Designing a minibinder for a Nocardioides CBS domain-containing protein

Target sequence: MPPIQIDESTTHGDAVEFGGGRLARAPGEATVADAMVQRPKLLPSTATVLDVRDFFRDDHVHAALVVDGDRLLAVIEPDDLESDDLEAGEDGPARAMGTLLGRTVAPYADLWTIWRWMTSNGRRRMAVIEDGRCVGLLCLKRSGRGFCSDAGVRARALAR

Starting binder, 64 residues: MSKLERQLRNFIEVMSFFVKEMIEIAKDDSLSPDEKEFAIRQYLIVMVDLAKEFIELMKEIMKR

Folding the sequences together gives this model.
Amino acid sequence: MPPIQIDESTTHGDAVEFGGGRLARAPGEATVADAMVQRPKLLPSTATVLDVRDFFRDDHVHAALVVDGDRLLAVIEPDDLESDDLEAGEDGPARAMGTLLGRTVAPYADLWTIWRWMTSNGRRRMAVIEDGRCVGLLCLKRSGRGFCSDAGVRARALAR
Amino acid sequence: MSKLERQLRNFIEVMSFFVKEMIEIAKDDSLSPDEKEFAIRQYLIVMVDLAKEFIELMKEIMKR
Repeated sequence: MPPIQIDESTTHGDAVEFGGGRLARAPGEATVADAMVQRPKLLPSTATVLDVRDFFRDDHVHAALVVDGDRLLAVIEPDDLESDDLEAGEDGPARAMGTLLGRTVAPYADLWTIWRWMTSNGRRRMAVIEDGRCVGLLCLKRSGRGFCSDAGVRARALAR
Repeated sequence: MSKLERQLRNFIEVMSFFVKEMIEIAKDDSLSPDEKEFAIRQYLIVMVDLAKEFIELMKEIMKR
């Protein structure tokens, strides 16, 4: 007699919510593209270190994406502002900060496996790129159990 | 510490998190063998991309 519908997430360890209520409970169920914010706020290639500091004054912001058009130049995280190798002054170019290394993911990547890695690596944000172009931002909620959706971002913008 | 040494340490650290997670996938009795193979393959694909990114970074550092 099978037990009444125990949530697969409790028997498989973990599941992640995305897209306003969908769940990925195992590898192969969803992609990064299914969960990403498609229109993240971006910084232009002319952005300065000071612009990045201002950007991070919002507690909900954990990555700054610097672009030239749609081409991703850098992913900056708050700890980069405290790095020993930060040499630029406040008016220096933000695009020289941060790194792409380990901070990007393809839109067709498997959502569940990226989620597991993000939680293990302590990452809240991954820039989503395809052929060097920024196509979105994967945003893990503070709980680690869900991804932020475009619908939630759009609803907040309309309520202003 | 040289710029190359610093970036190599960063690369190794990021790669180690992927390796750690692949080991945890292999140990996860809630996953079928096919799910384990798929997940590990996804991590390997990402790690190949990471290695390509690091190669480009090394070229920038060693430019003459």

The binder's two helices lie across a site made of helices and loops. The target offers W112, T113, R116, W117 and S120 from a helix, and P27, D110 and the stretch from T99 to T104 from loops. All structures and binding effects here are model predictions, not experimental findings. Each variant is made from the current lead, the best design so far, and compared with it.

What's the verdict on Q42H? Prediction: unfavourable, with weaker binding. In the binder's second helix, Q42 rests against target D110 and T113, while histidine keeps only D110. The rigid ring may fit less well than a flexible glutamine. The starting design remains the current lead.

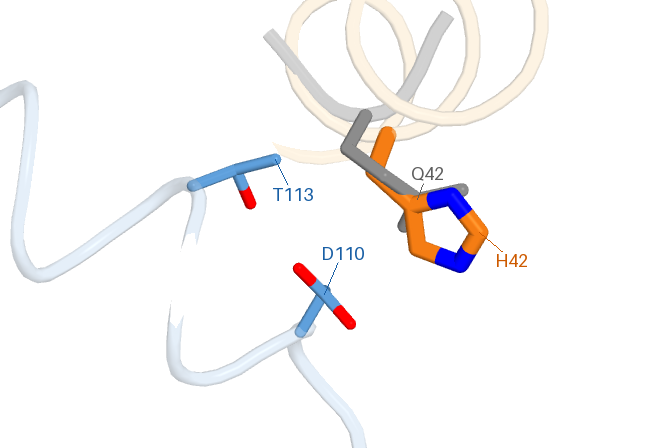
Q42H beside target D110 and T113, with the old side chain gray, the new one orange and target residues blue, as in all close-ups. Each close-up shows one of several predicted models, with close polar atoms joined by dashes; the discussion ignores those that don't recur across predictions.

Does the binder attach better after E24K? Prediction: yes, it attaches better. E24, in the first helix, only grazes target R116, and lysine puts a like charge near it, so the local chemistry does not explain the gain. Other contacts shift, with binder V14 and V46 reaching target W117 and binder Q7 reaching L101, while a few are lost. E24K is carried forward.

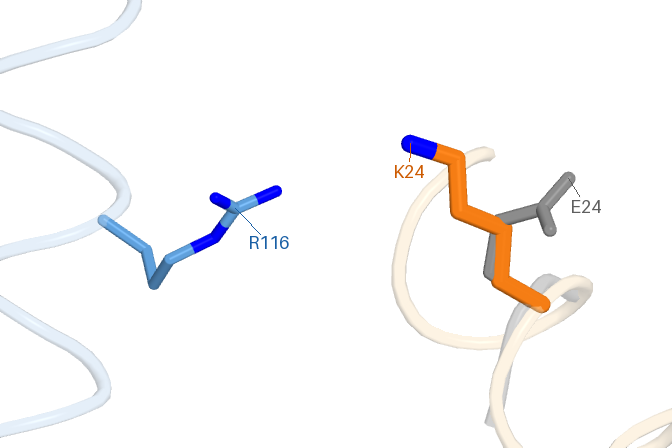
E24K near target R116, with the old binder laid onto the new pose.

Is binding better after F17S, or not? Prediction: better, by a large margin. In the first helix, F17 lies against target W117 and S120. Serine instead hydrogen-bonds to W117, and the pose shifts: binder E21 settles against target R116 and W117, and binder K24 is no longer close to R116. Removing the bulky ring probably lets the helix seat more comfortably. F17S joins the current lead.

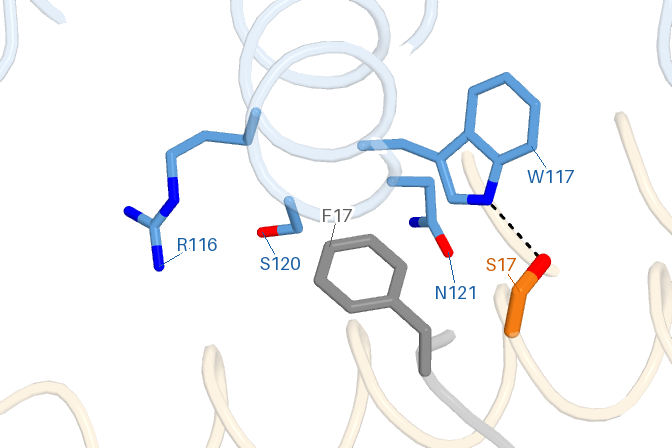
F17S with target R116, W117, S120 and N121.

Would the V19I variant bind better or worse than the current lead? Prediction: neither, about the same. Both side chains lack a lasting target contact at this first-helix position, so the extra carbon presumably has little to offer. V19 stays.

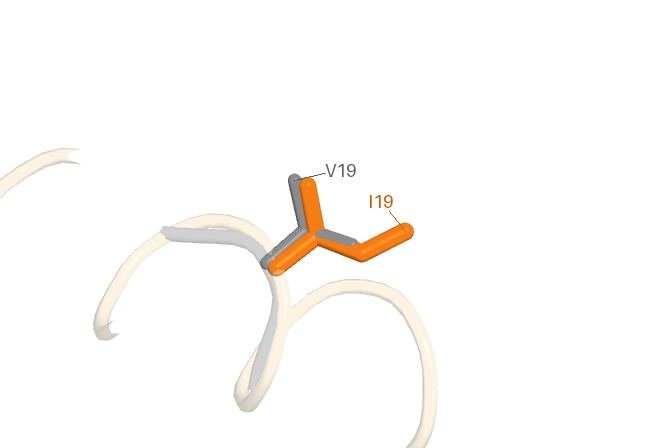
V19I, with no target residue close enough to draw.

What's the verdict on I25W? Prediction: strongly unfavourable, with much weaker binding. I25, late in the first helix, sits against target W112. Tryptophan keeps that contact but also presses on target R116, which loses its salt bridges to binder E21 and D28. The large ring seems to crowd the arginine away from both partners, and a new hydrogen bond from binder K24 to target S120 does not compensate. I25 stays.

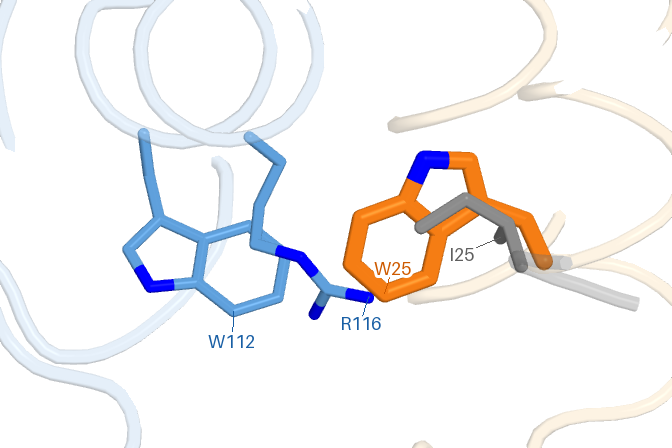
I25W with target W112 and R116.

Does I25T make the binder attach better? Prediction: no, about as before. The smaller, polar threonine gives up steady contact with target W112. Binder E21 loses its salt bridge to target R116, but D28 keeps its own, and binder R6 gains one to target D85. Avoiding bulk at position 25 appears to matter more than touching W112. The current lead is unchanged.

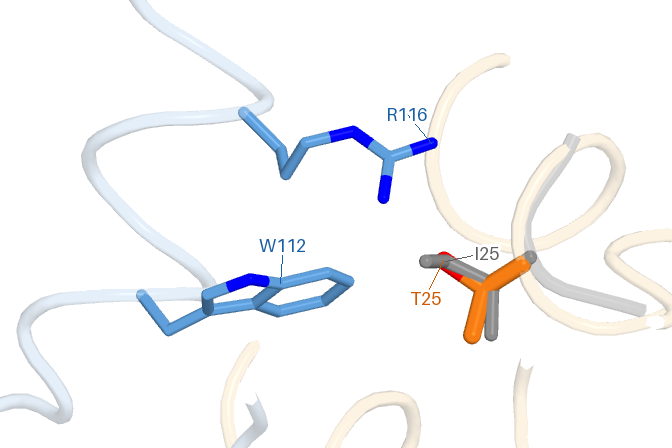
I25T with target W112 and R116.

Is binding better after Q7E/N10Q/E53L, or not? Prediction: better, yes. In the first helix, Q7 and N10 only brush target T99 and L101. E7 now hydrogen-bonds to T99 and leans on L101, while the longer Q10 touches both and hydrogen-bonds to the L101 backbone. In the second helix, L53 meets target L100 and L101 as E53 does, but with a nonpolar side chain that should suit them better. No single edit can be given the credit, and all three are carried forward.

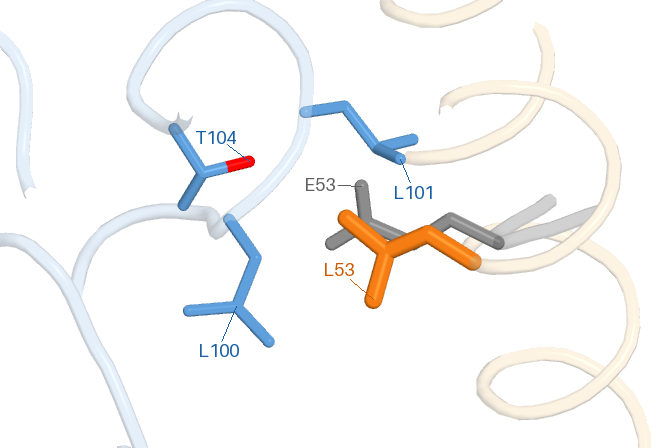
E53L with target L100, L101 and T104.

Would D28Q bind better or worse than the current lead? Prediction: neither, much the same. In the binder's loop, D28 forms a salt bridge with target R116 but sits near the like charge of target D14. Neutral glutamine hydrogen-bonds to both, so losing an attraction and a repulsion may cancel out. D28 stays.

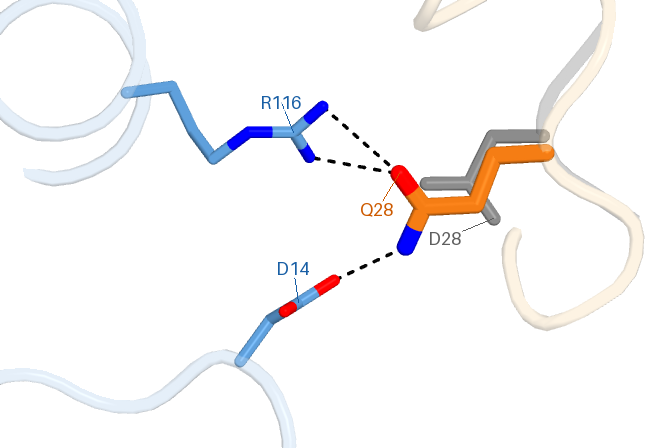
D28Q with target D14 and R116.

What's the verdict on F38V? Prediction: neutral, with binding unchanged. F38, in the second helix, covers target P27, G28 and D110. Valine reaches only P27, while binder D49 gains contact with target Y108. The ring's wider coverage seems dispensable, though the current lead keeps it.

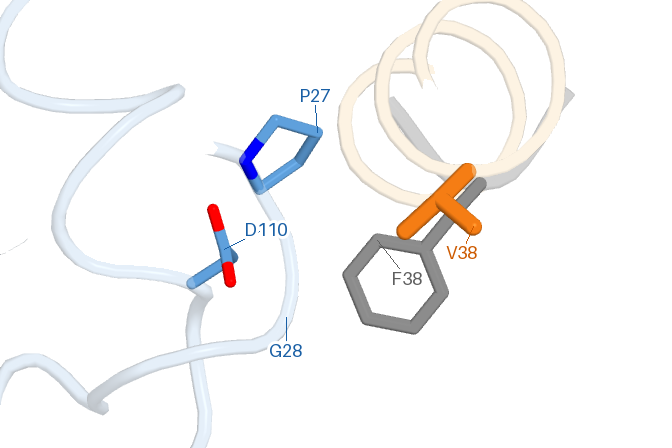
F38V with target P27, G28 and D110.

Does the binder attach better with L57I? Prediction: no, about as before. Both isomers lie against target L101 from the second helix, which suggests that either nonpolar shape serves. L57 stays.

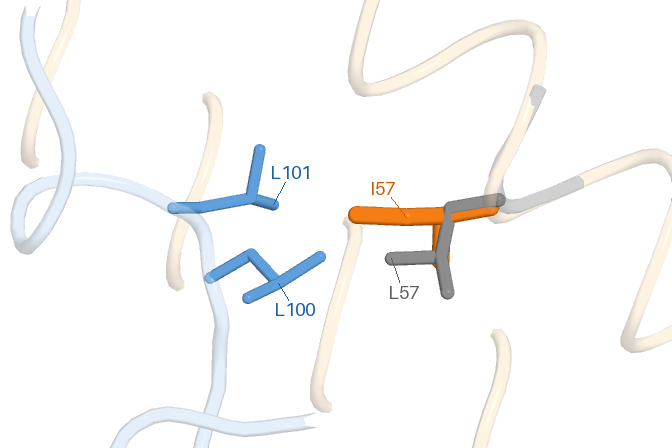
L57I with target L100 and L101.

Is binding better after F38L/Y43L/V48K, or not? Prediction: not better, but unchanged. All three positions are in the second helix. L38, like valine, touches only target P27. Y43 touches target T113 and W117 and hydrogen-bonds to the T113 backbone, whereas leucine keeps just the packing against T113. Position 48 has no steady target contact either way. Losing both rings is tolerated in this combination, but none of the edits is kept.

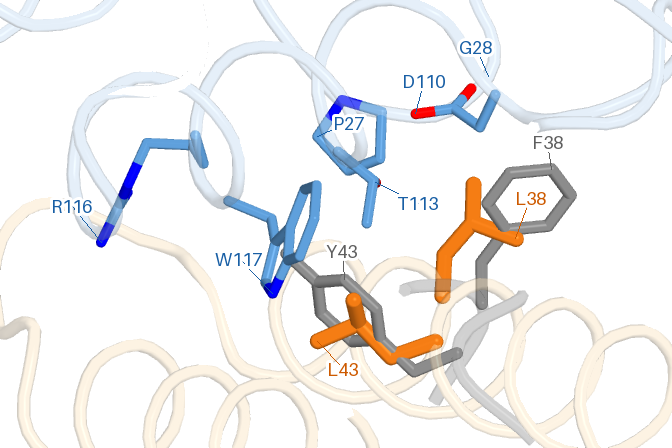
F38L and Y43L with target P27, G28, D110, T113, R116 and W117.

Would the F54M variant bind better or worse than the current lead? Prediction: neither, about the same. Methionine takes over this second-helix contact with target L101, which apparently needs no aromatic ring. F54 stays.

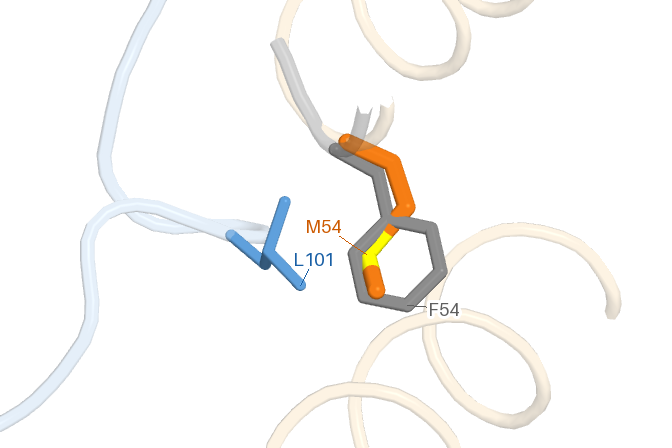
F54M beside target L101.

What's the verdict on V46I? Prediction: neutral, with no real change in binding. V46, midway along the second helix, just skims target I114, while isoleucine reaches A109. Binder F18 and L53 also pick up target I114 and I129, yet the added contacts bring no predicted gain. V46 stays.

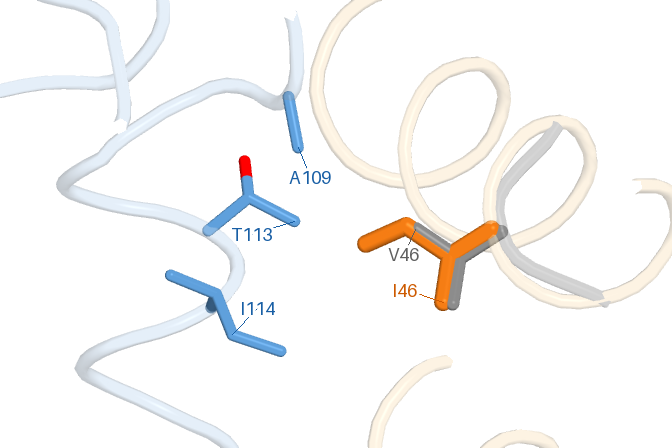
V46I with target A109, T113 and I114.

Does the binder attach better after V14L/F18L/D49E? Prediction: no, it attaches less well. In the first helix, V14 touches target G102, and leucine spreads onto L101 and W117 too. L18 keeps the contact F18 makes with W117. In the second helix, E49 loses the hydrogen bond from D49 to target Y108, and elsewhere the salt bridge from binder E21 to target R116 breaks. Crowding, a smaller surface against W117 or the lost polar contacts could each contribute. All three edits are dropped.

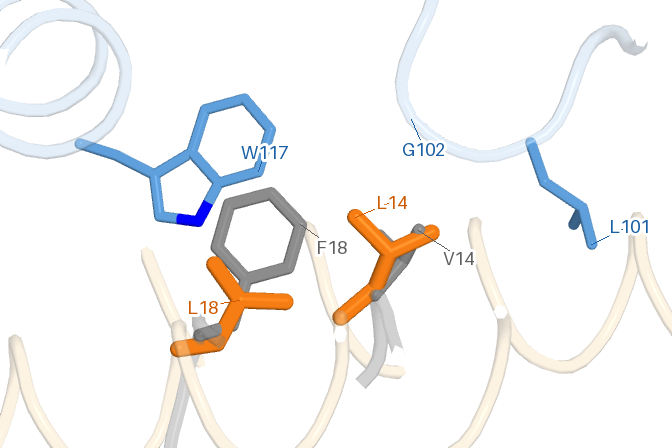
V14L and F18L with target L101, G102 and W117.

Is binding better after E35Q, or not? Prediction: not better, just the same. Early in the second helix, glutamate and glutamine both rest on target P27, a contact that presumably needs no charge. E35 stays.

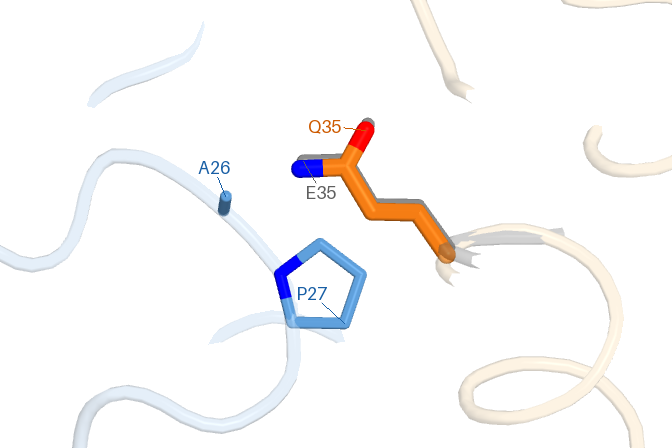
E35Q with target A26 and P27.

Would Y43K bind better or worse than the current lead? Prediction: worse. Lysine keeps the packing and backbone hydrogen bond to target T113 but loses W117, and binder E21 parts from target R116. The variant containing Y43L also loses W117, and I25T loses that salt bridge, both without predicted harm. A positive charge in this spot near R116 is therefore a plausible cause. Y43 stays.

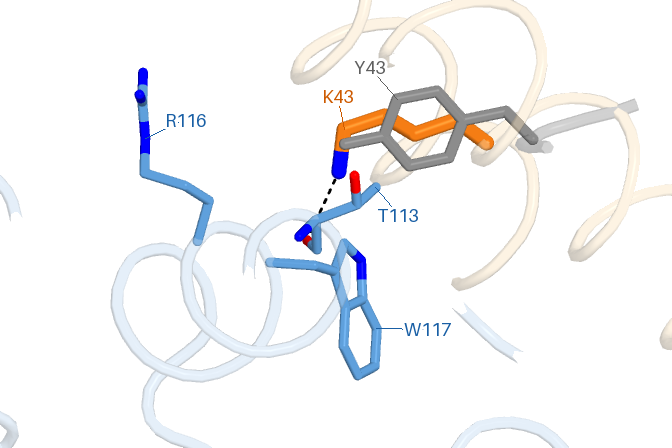
Y43K with target T113, R116 and W117.

The best design overall carries Q7E/N10Q/F17S/E24K/E53L. It is predicted to bind far better than the starting binder, and its interface is modelled with confidence.

Final sequence: MSKLERELRQFIEVMSSFVKEMIKIAKDDSLSPDEKEFAIRQYLIVMVDLAKLFIELMKEIMKR

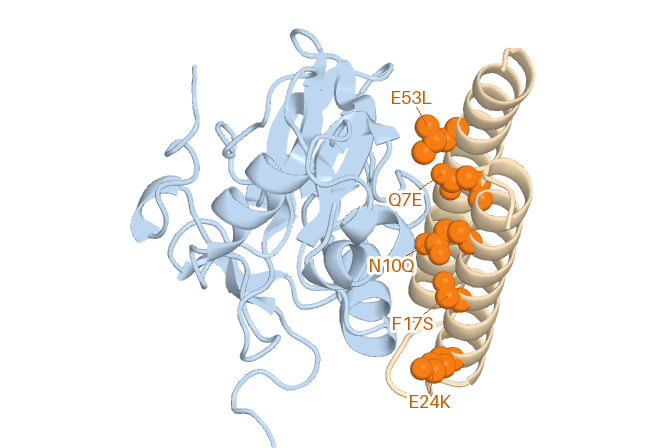
The final complex, with the target pale blue, the binder pale orange and side chains that differ from the start as orange spheres.

What does this target want from a binder? Around target W117, the predictions favor a small, polar serine at binder position 17, with F18 and Y43 alongside. Around target L101, they favor nonpolar side chains at 50, 53, 54 and 57, with some freedom of shape at the last two, and hydrogen bonds to the loop from E7 and Q10. The support for 7, 10 and 53 is joint, and 50 is untested.

Target R116 pairs with binder E21 and D28, though glutamine also serves at 28. Lysine is favored over glutamate at 24 and ends up hydrogen-bonded to target S120. Glutamine suits 42, against target D110 and T113, while 35 and 38 over target P27 are forgiving.

The predictions argue against bulky rings at 17 and 25, histidine at 42, lysine at 43 and the V14L/F18L/D49E combination. More contacts alone do not ensure better predicted binding.